# Mutations at the interface of a nanobody with a DUF3658 protein

The target was a DUF3658 domain-containing protein from Bacillaceae. Its binding site was largely helical, with acidic residues and lysines interspersed among aromatic and aliphatic side chains.

Target sequence: MIEEELQTIYKYSQENKQILSDIERKHFEKEWLDLSNNFGTLRIWENGEIKVVAENYYDDFIIEKAKKLIGKKKGFLMCARLVGEVYGHILQYIGDSFLEYRVRKLIEKGIFEYKGSLEAMRYYSIKFK

Starting binder, a 126-residue nanobody (VHH): EVQLLESGGGLVQAGDSLRLSCAASGRTFDIITVGWFRQAPGKEREFVAAIRWISGNTYYADSVKGRFTISRDNAKNTVYLQMNSLKPEDTAIYYCAAELKYHLEIPIRPSEYDYWGQGTQVTVSS

Backbone model:
Amino acid sequence: MIEEELQTIYKYSQENKQILSDIERKHFEKEWLDLSNNFGTLRIWENGEIKVVAENYYDDFIIEKAKKLIGKKKGFLMCARLVGEVYGHILQYIGDSFLEYRVRKLIEKGIFEYKGSLEAMRYYSIKFK
Amino acid sequence: EVQLLESGGGLVQAGDSLRLSCAASGRTFDIITVGWFRQAPGKEREFVAAIRWISGNTYYADSVKGRFTISRDNAKNTVYLQMNSLKPEDTAIYYCAAELKYHLEIPIRPSEYDYWGQGTQVTVSS
């Protein structure tokens, strides 16, 4: 009985972790973002548990999306478009401000160069340096 | 197609350093990750280190952390493995490999790499 109840609770938790109300989703996203920015690490949700990763964990995913969006033309890509593409393909509640923070780090590292104003992601574009 | 050419192997004494090179040619823009593996006689190939081609982010097996450094020269499309404080246990054939299919986690299994170099022998005498 107790084992069966625990199995039922576990199964319900797994089935419902991917279906959250909009309010719960926003609260969860904020909580994750706040924790992630405190110590240069990122906390992600994977297979029913929290996993601690380096804050650059998604940098290569950002780069991969930039390669696909820019293609062989090697032109400029609006930062907001890149962030939106990455955000829409991550099954985590990671906010666009964190993703833009990583784009700026990639600029700082010389992976990207930019044109425009760094005031907000809609005001500048990046390309591979 | 990607071609990988290793160099820099040899016979050294314990405590010595050695630098391996892996020169890449062909579809180098499509490379996602370059990894170093090694295979001692009678053993399976094991992961040593990897570097993301564009970001330069690096990853190491626990057995080599602090002693080995992987790096990339963007101008030469070449990946290096600097091996310091070598031990007899580091004796193996060292292979470089390239992944062209993106994986979010760094690939540590040989089956996840698409192209392989010929290997270079490193022998560390006591």

All structures and binding outcomes described here were computed rather than measured. Numbering is sequential along each chain and follows no antibody scheme.

In the starting model, the binder's CDR1 loop met target K67, CDR2 lay around target D60 and I63, and CDR3 covered target Y57, Y58 and F61. Each round mutated the parent sequence, meaning the best design up to that point, and was judged against it.

## CDR1 and the edge of CDR2

In round 1, I32->V in CDR1 improved computed affinity over the starting design. Binder I32 had only grazed target E64 and K67, whereas the shorter valine settled against E64. Binder I31 gained a backbone hydrogen bond to target K67, although binder S55 and N57 lost their bonds to target K109, and N57 also its bond to target N56. The smaller side chain may have let CDR1 sit closer. V32 was carried forward.

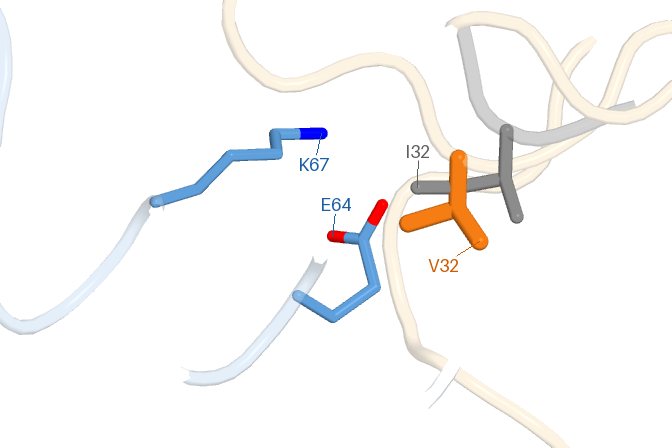
I32->V beside target E64 and K67, with the old side chain in gray, the new one in orange and target residues in blue. Only one of the repeated predictions is pictured each time, with dashes for its possible hydrogen bonds; the text follows the consensus of the predictions, so the two can differ.

Round 2 combined N57->Y in CDR2 with Y102->H in CDR3, and the predicted outcome was a gain of affinity. Binder position 57 traded a hydrogen bond to target D60 for one to D59, and its new ring lay against target N56, D59 and K109. Binder H102 still contacted target D60, F61 and E64 but lacked the tyrosine's bond to the F61 backbone. The broader contact at 57 plausibly helped, although neither mutation was isolated. Both entered the parent sequence.

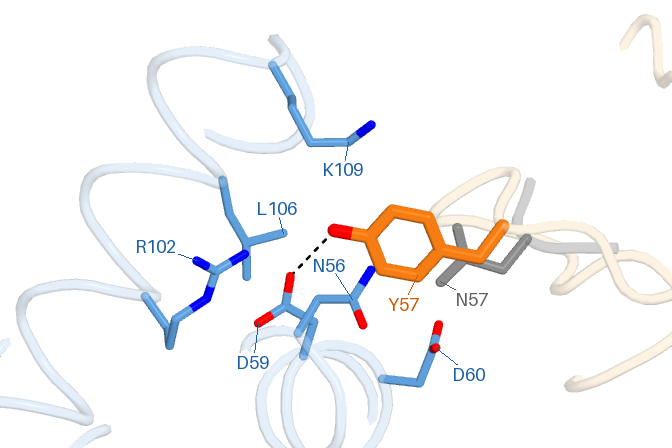
N57->Y among target N56, D59, D60 and K109.

In round 3, V32->T with Y57->S seemingly lowered modelled affinity. Threonine, similar in shape to valine, preserved contact with target E64. Serine gave up the tyrosine's packing and hydrogen bond and scarcely reached target D60, making it the likelier cause.

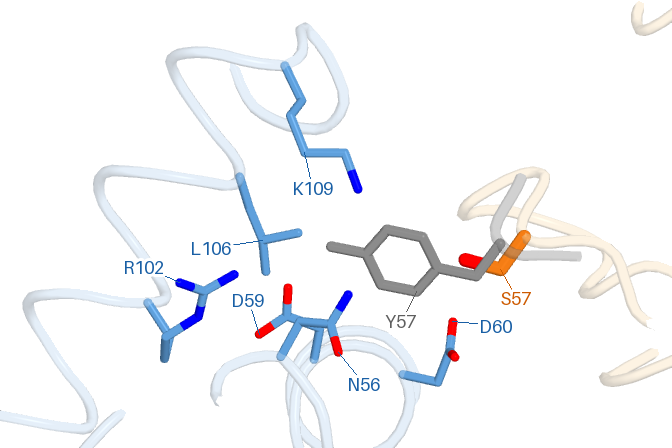
Y57->S near target N56, D59, D60 and K109.

## CDR3 and the helix around target F61

With H102->F applied in round 4, predicted binding was greatly reduced. Phenylalanine contacted target D60 and F61 and made a backbone hydrogen bond to E64, but the binder shifted. Its F29, V32 and I54 lost packing against target K72, E64 and K67, respectively. A ring with no polar group may have been hard to seat between two acidic residues.

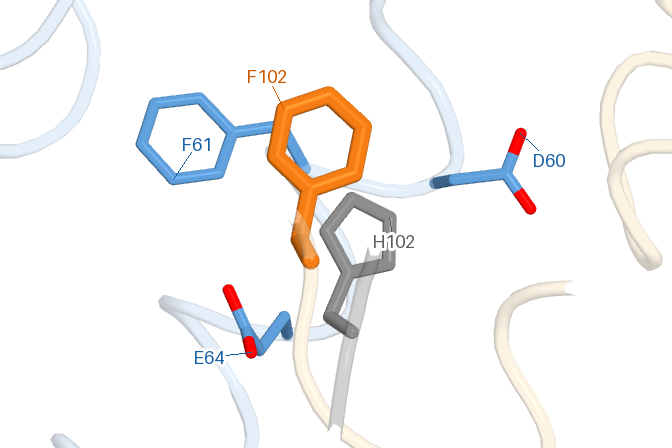
H102->F beside target D60, F61 and E64.

In round 5, H102->R sharply loosened the binder's predicted grip. No reliable complex emerged, so the new contacts were unknown. Although target D60 and E64 offered complementary charge, the long, strongly hydrated arginine may have fitted poorly beside target F61.

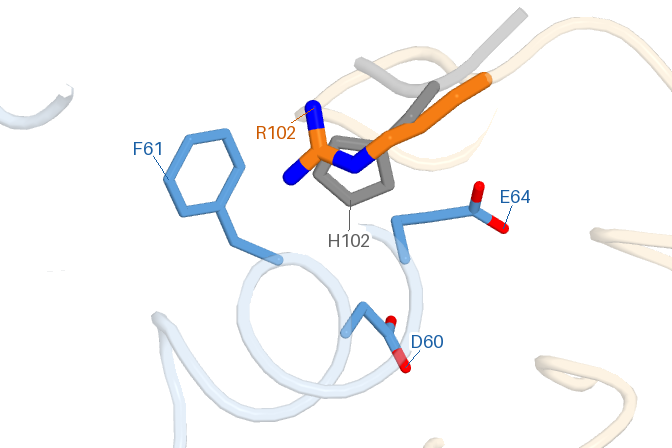
H102->R beside target D60, F61 and E64.

The round 6 variant, Y57->T with L104->S, was expected to fall far behind the parent sequence if tested. It could not be placed on the target with confidence. Small polar residues had replaced both the CDR2 tyrosine and a CDR3 leucine that rested on target Y57, Y58 and F61, probably weakening two separate patches at once.

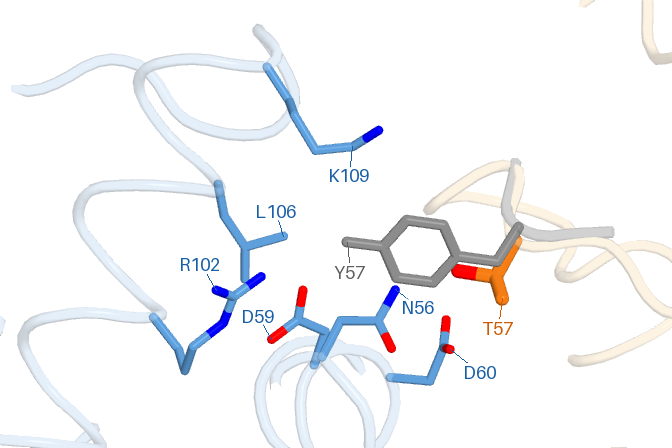
Y57->T, overlaid on the parent's pose, near target N56, D59 and K109.

In round 7, I31->V with H102->R caused a steep decline in computed affinity. The binding geometry was again uncertain. Binder I31 had bonded to target K67 through its backbone, which valine could in principle also do. Since R102 had been damaging alone, this round revealed little about V31.

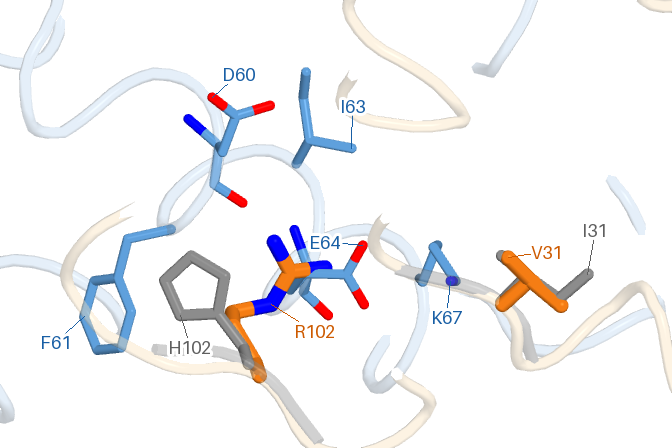
H102->R and I31->V, overlaid on the parent's pose, with target D60, F61, E64 and K67.

Round 8 paired R52->W in CDR2 with L104->M, and the prediction was a large loss of affinity. No dependable pose was found. Tryptophan could not replace the salt bridge from binder R52 to target D60, while methionine at least kept position 104 hydrophobic. The lost charge was therefore the stronger suspect, though the effects were not separated.

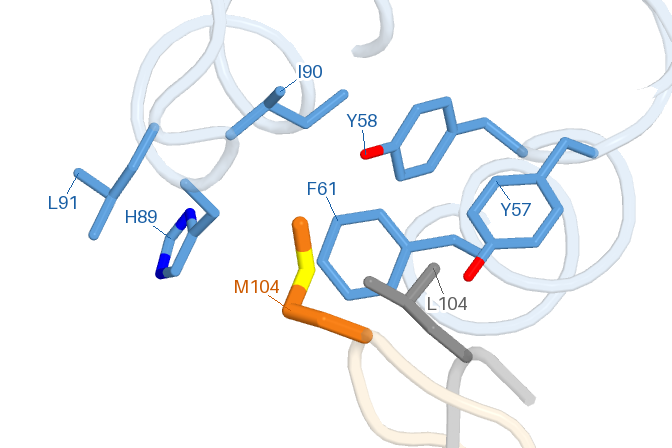
L104->M with target Y57, Y58, F61, H89, I90 and L91.

In round 9, L104->I seemingly left modelled affinity about the same. Isoleucine retained contact with target Y57 and Y58 but not F61, and binder F29 lost its packing against target K67. This aromatic patch apparently tolerated either branching pattern. The parent sequence kept L104.

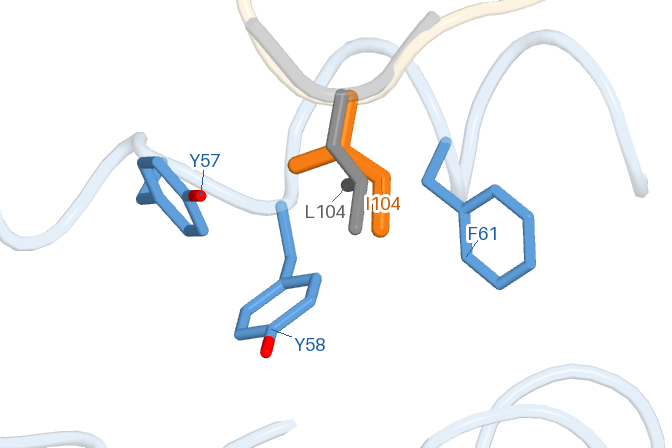
L104->I beside target Y57, Y58 and F61.

## CDR2 around target D59 and D60

With V32->N and Y57->N applied in round 10, predicted binding was reduced. Binder position 32 exchanged packing against target E64 for a hydrogen bond to K67, while binder N57 only brushed target N56 and D60. Binder E105 also came near the like-charged target E46. The new bond, and an added contact from binder I54 to target I111, apparently did not offset these costs.

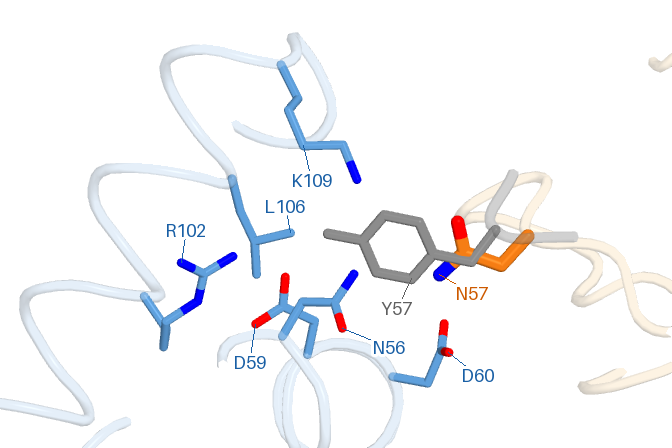
Y57->N near target N56, D59, D60 and K109.

In round 11, R52->H with S55->A greatly loosened the computed grip. The variant had no well-defined position on the target. In the parent, both residues engaged target D60, by a salt bridge and a hydrogen bond respectively. Histidine is shorter than arginine and mostly neutral, and alanine lacks a hydroxyl, so both links were probably lost.

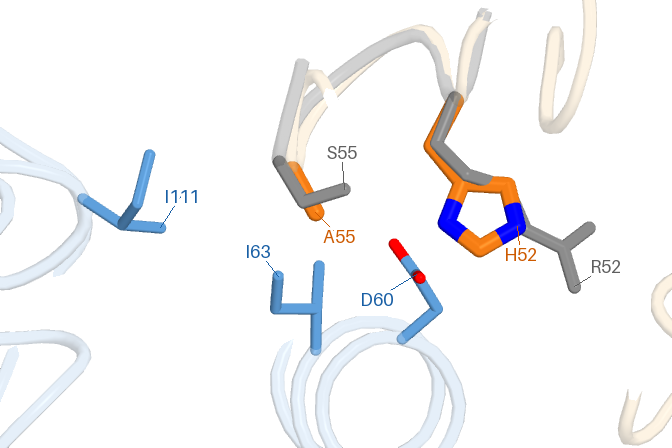
S55->A and R52->H, overlaid on the parent's pose, with target D60, I63 and I111.

Round 12 made S55->G alone, a variant expected to trail the parent sequence by a wide margin. No trustworthy complex resulted, even with binder R52 intact. Glycine removed the hydroxyl suited to bonding with target D60 and may also have made CDR2 too flexible.

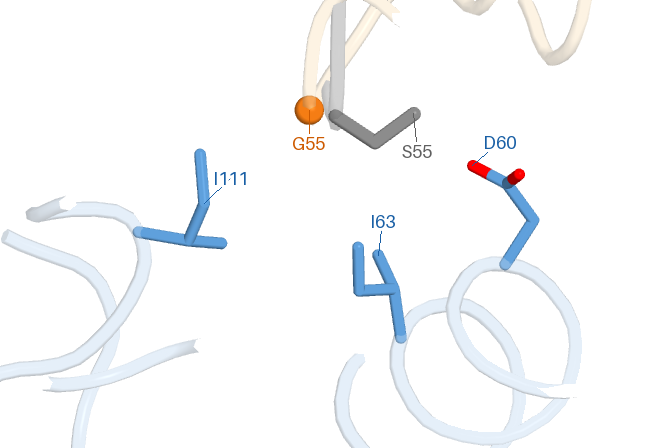
S55->G, overlaid on the parent's pose, with target D60, I63 and I111.

## The central helix and its flanks

In round 13, Y59->N in CDR2 with H102->M improved affinity in silico. Binder Y59 had made only marginal contact with target D60, and N59 made no consistent contact. Binder M102 lay against target D60, F61 and E64, as histidine had. Binder E105 lost its hydrogen bond to target Y57 and approached target E46, so the contacts did not explain the gain. Flexible methionine may have fitted better, but neither mutation was tested alone. Both were carried forward.

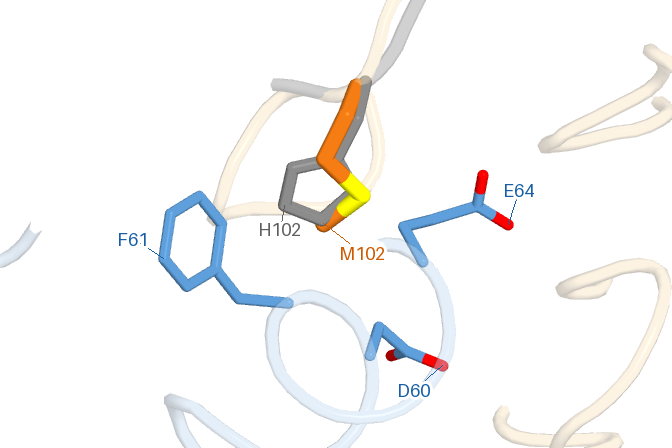
H102->M beside target D60, F61 and E64.

For S55->K with M102->R in round 14, the predicted outcome was a large loss of affinity. The pose could not be established. Both mutations added positive charge near acidic target residues, but at the expense of the serine's bond to target D60 and the methionine's packing. Fit appeared to matter more here than net charge.

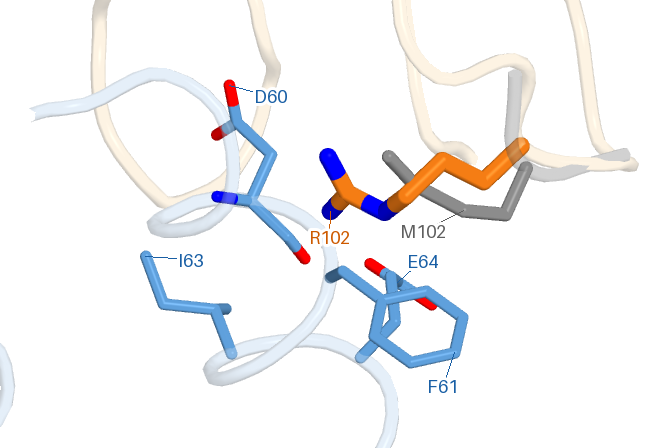
M102->R, overlaid on the parent's pose, with target D60, F61, I63 and E64.

In round 15, F29->E in CDR1 with M102->Y seemingly lowered modelled affinity. Binder F29 had spanned target K67, G71 and K72, whereas glutamate hardly reached K67, and the backbone bonds from binder positions 29 and 31 to that lysine disappeared. Binder Y102 kept the methionine's packing partners and regained its bond to the target F61 backbone. The contacts thus pointed to CDR1, without excluding a cost at 102.

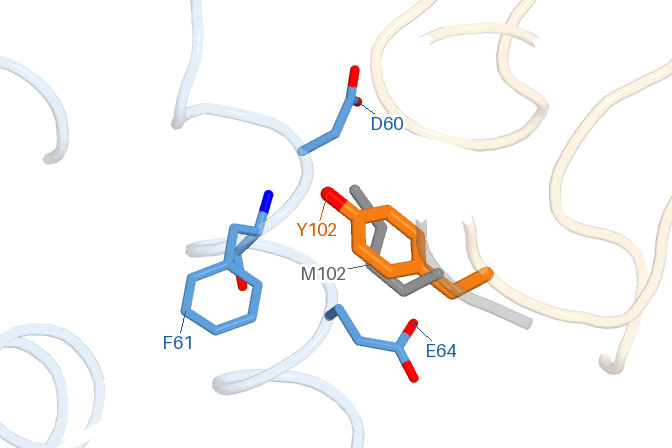
M102->Y beside target D60, F61 and E64.

In round 16, R52->K with S55->T severely loosened the predicted grip. Binder K52 still touched target D60 but formed no salt bridge, while T55 kept the hydrogen bond. Binder F29 lost contact with target G71 and K72, as did binder I54 with target F128. Lysine may have lacked arginine's reach, or threonine's extra methyl may have displaced the loop.

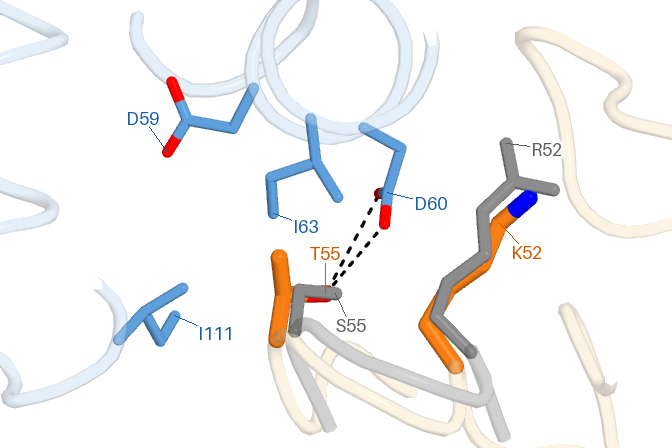
S55->T and R52->K with target D59, D60, I63 and I111.

In round 17, F29->D with Y57->N weakened the binder's computed hold. Binder D29 kept the backbone bond to target K67 but none of the ring's packing, and binder N57 offered only a hydrogen bond to target D60. Binder I31 also lost its bond to target K67, and M102 its contact with target F61. Small polar residues again seemed poor substitutes for these rings.

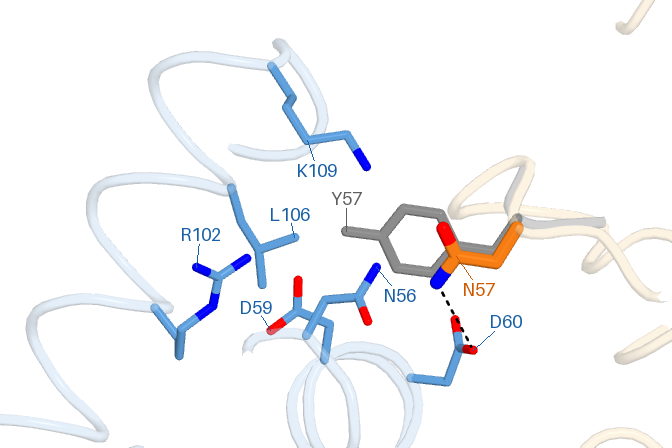
Y57->N among target N56, D59, D60 and K109.

## The interface as a whole

The best design came from round 13 and carried I32->V, N57->Y, Y59->N and Y102->M relative to the start. It was predicted to bind far better than the starting nanobody, with a confidently modelled interface.

Final sequence: EVQLLESGGGLVQAGDSLRLSCAASGRTFDIVTVGWFRQAPGKEREFVAAIRWISGYTNYADSVKGRFTISRDNAKNTVYLQMNSLKPEDTAIYYCAAELKMHLEIPIRPSEYDYWGQGTQVTVSS

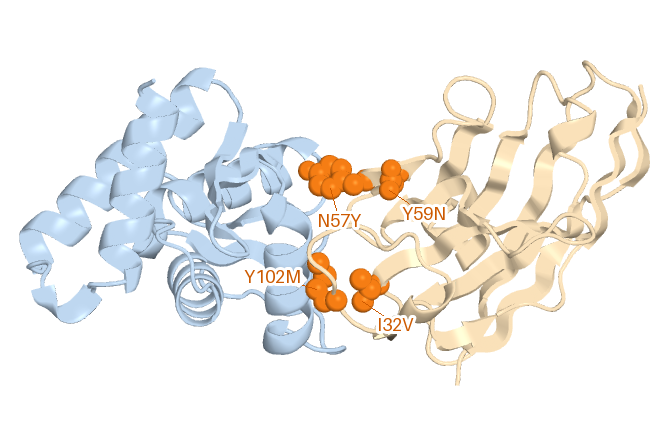
The final complex, with the target in pale blue, the binder in pale orange and side chains that differ from the start as orange spheres.

The predictions favored a binder that held target D60 with arginine at 52 and serine at 55; every variant altering either fared far worse, even with conservative replacements. They also favored aromatic residues on the flanks, with binder F29 against target K67, G71 and K72, and binder Y57 against target N56, D59 and K109. Hydrophobic side chains completed the preferred interface: valine at 32, leucine or isoleucine at 104, and the unmutated I54 against target I63 and F128. At binder position 102, methionine (alongside N59) did best, and histidine also served.

The models argued against arginine or phenylalanine at 102, glycine at 55 and, on the evidence of paired mutations, acidic residues at 29 or small polar ones at 57. Despite the site's many charges, they favored preserving close packing and the links to target D60 over adding complementary charge.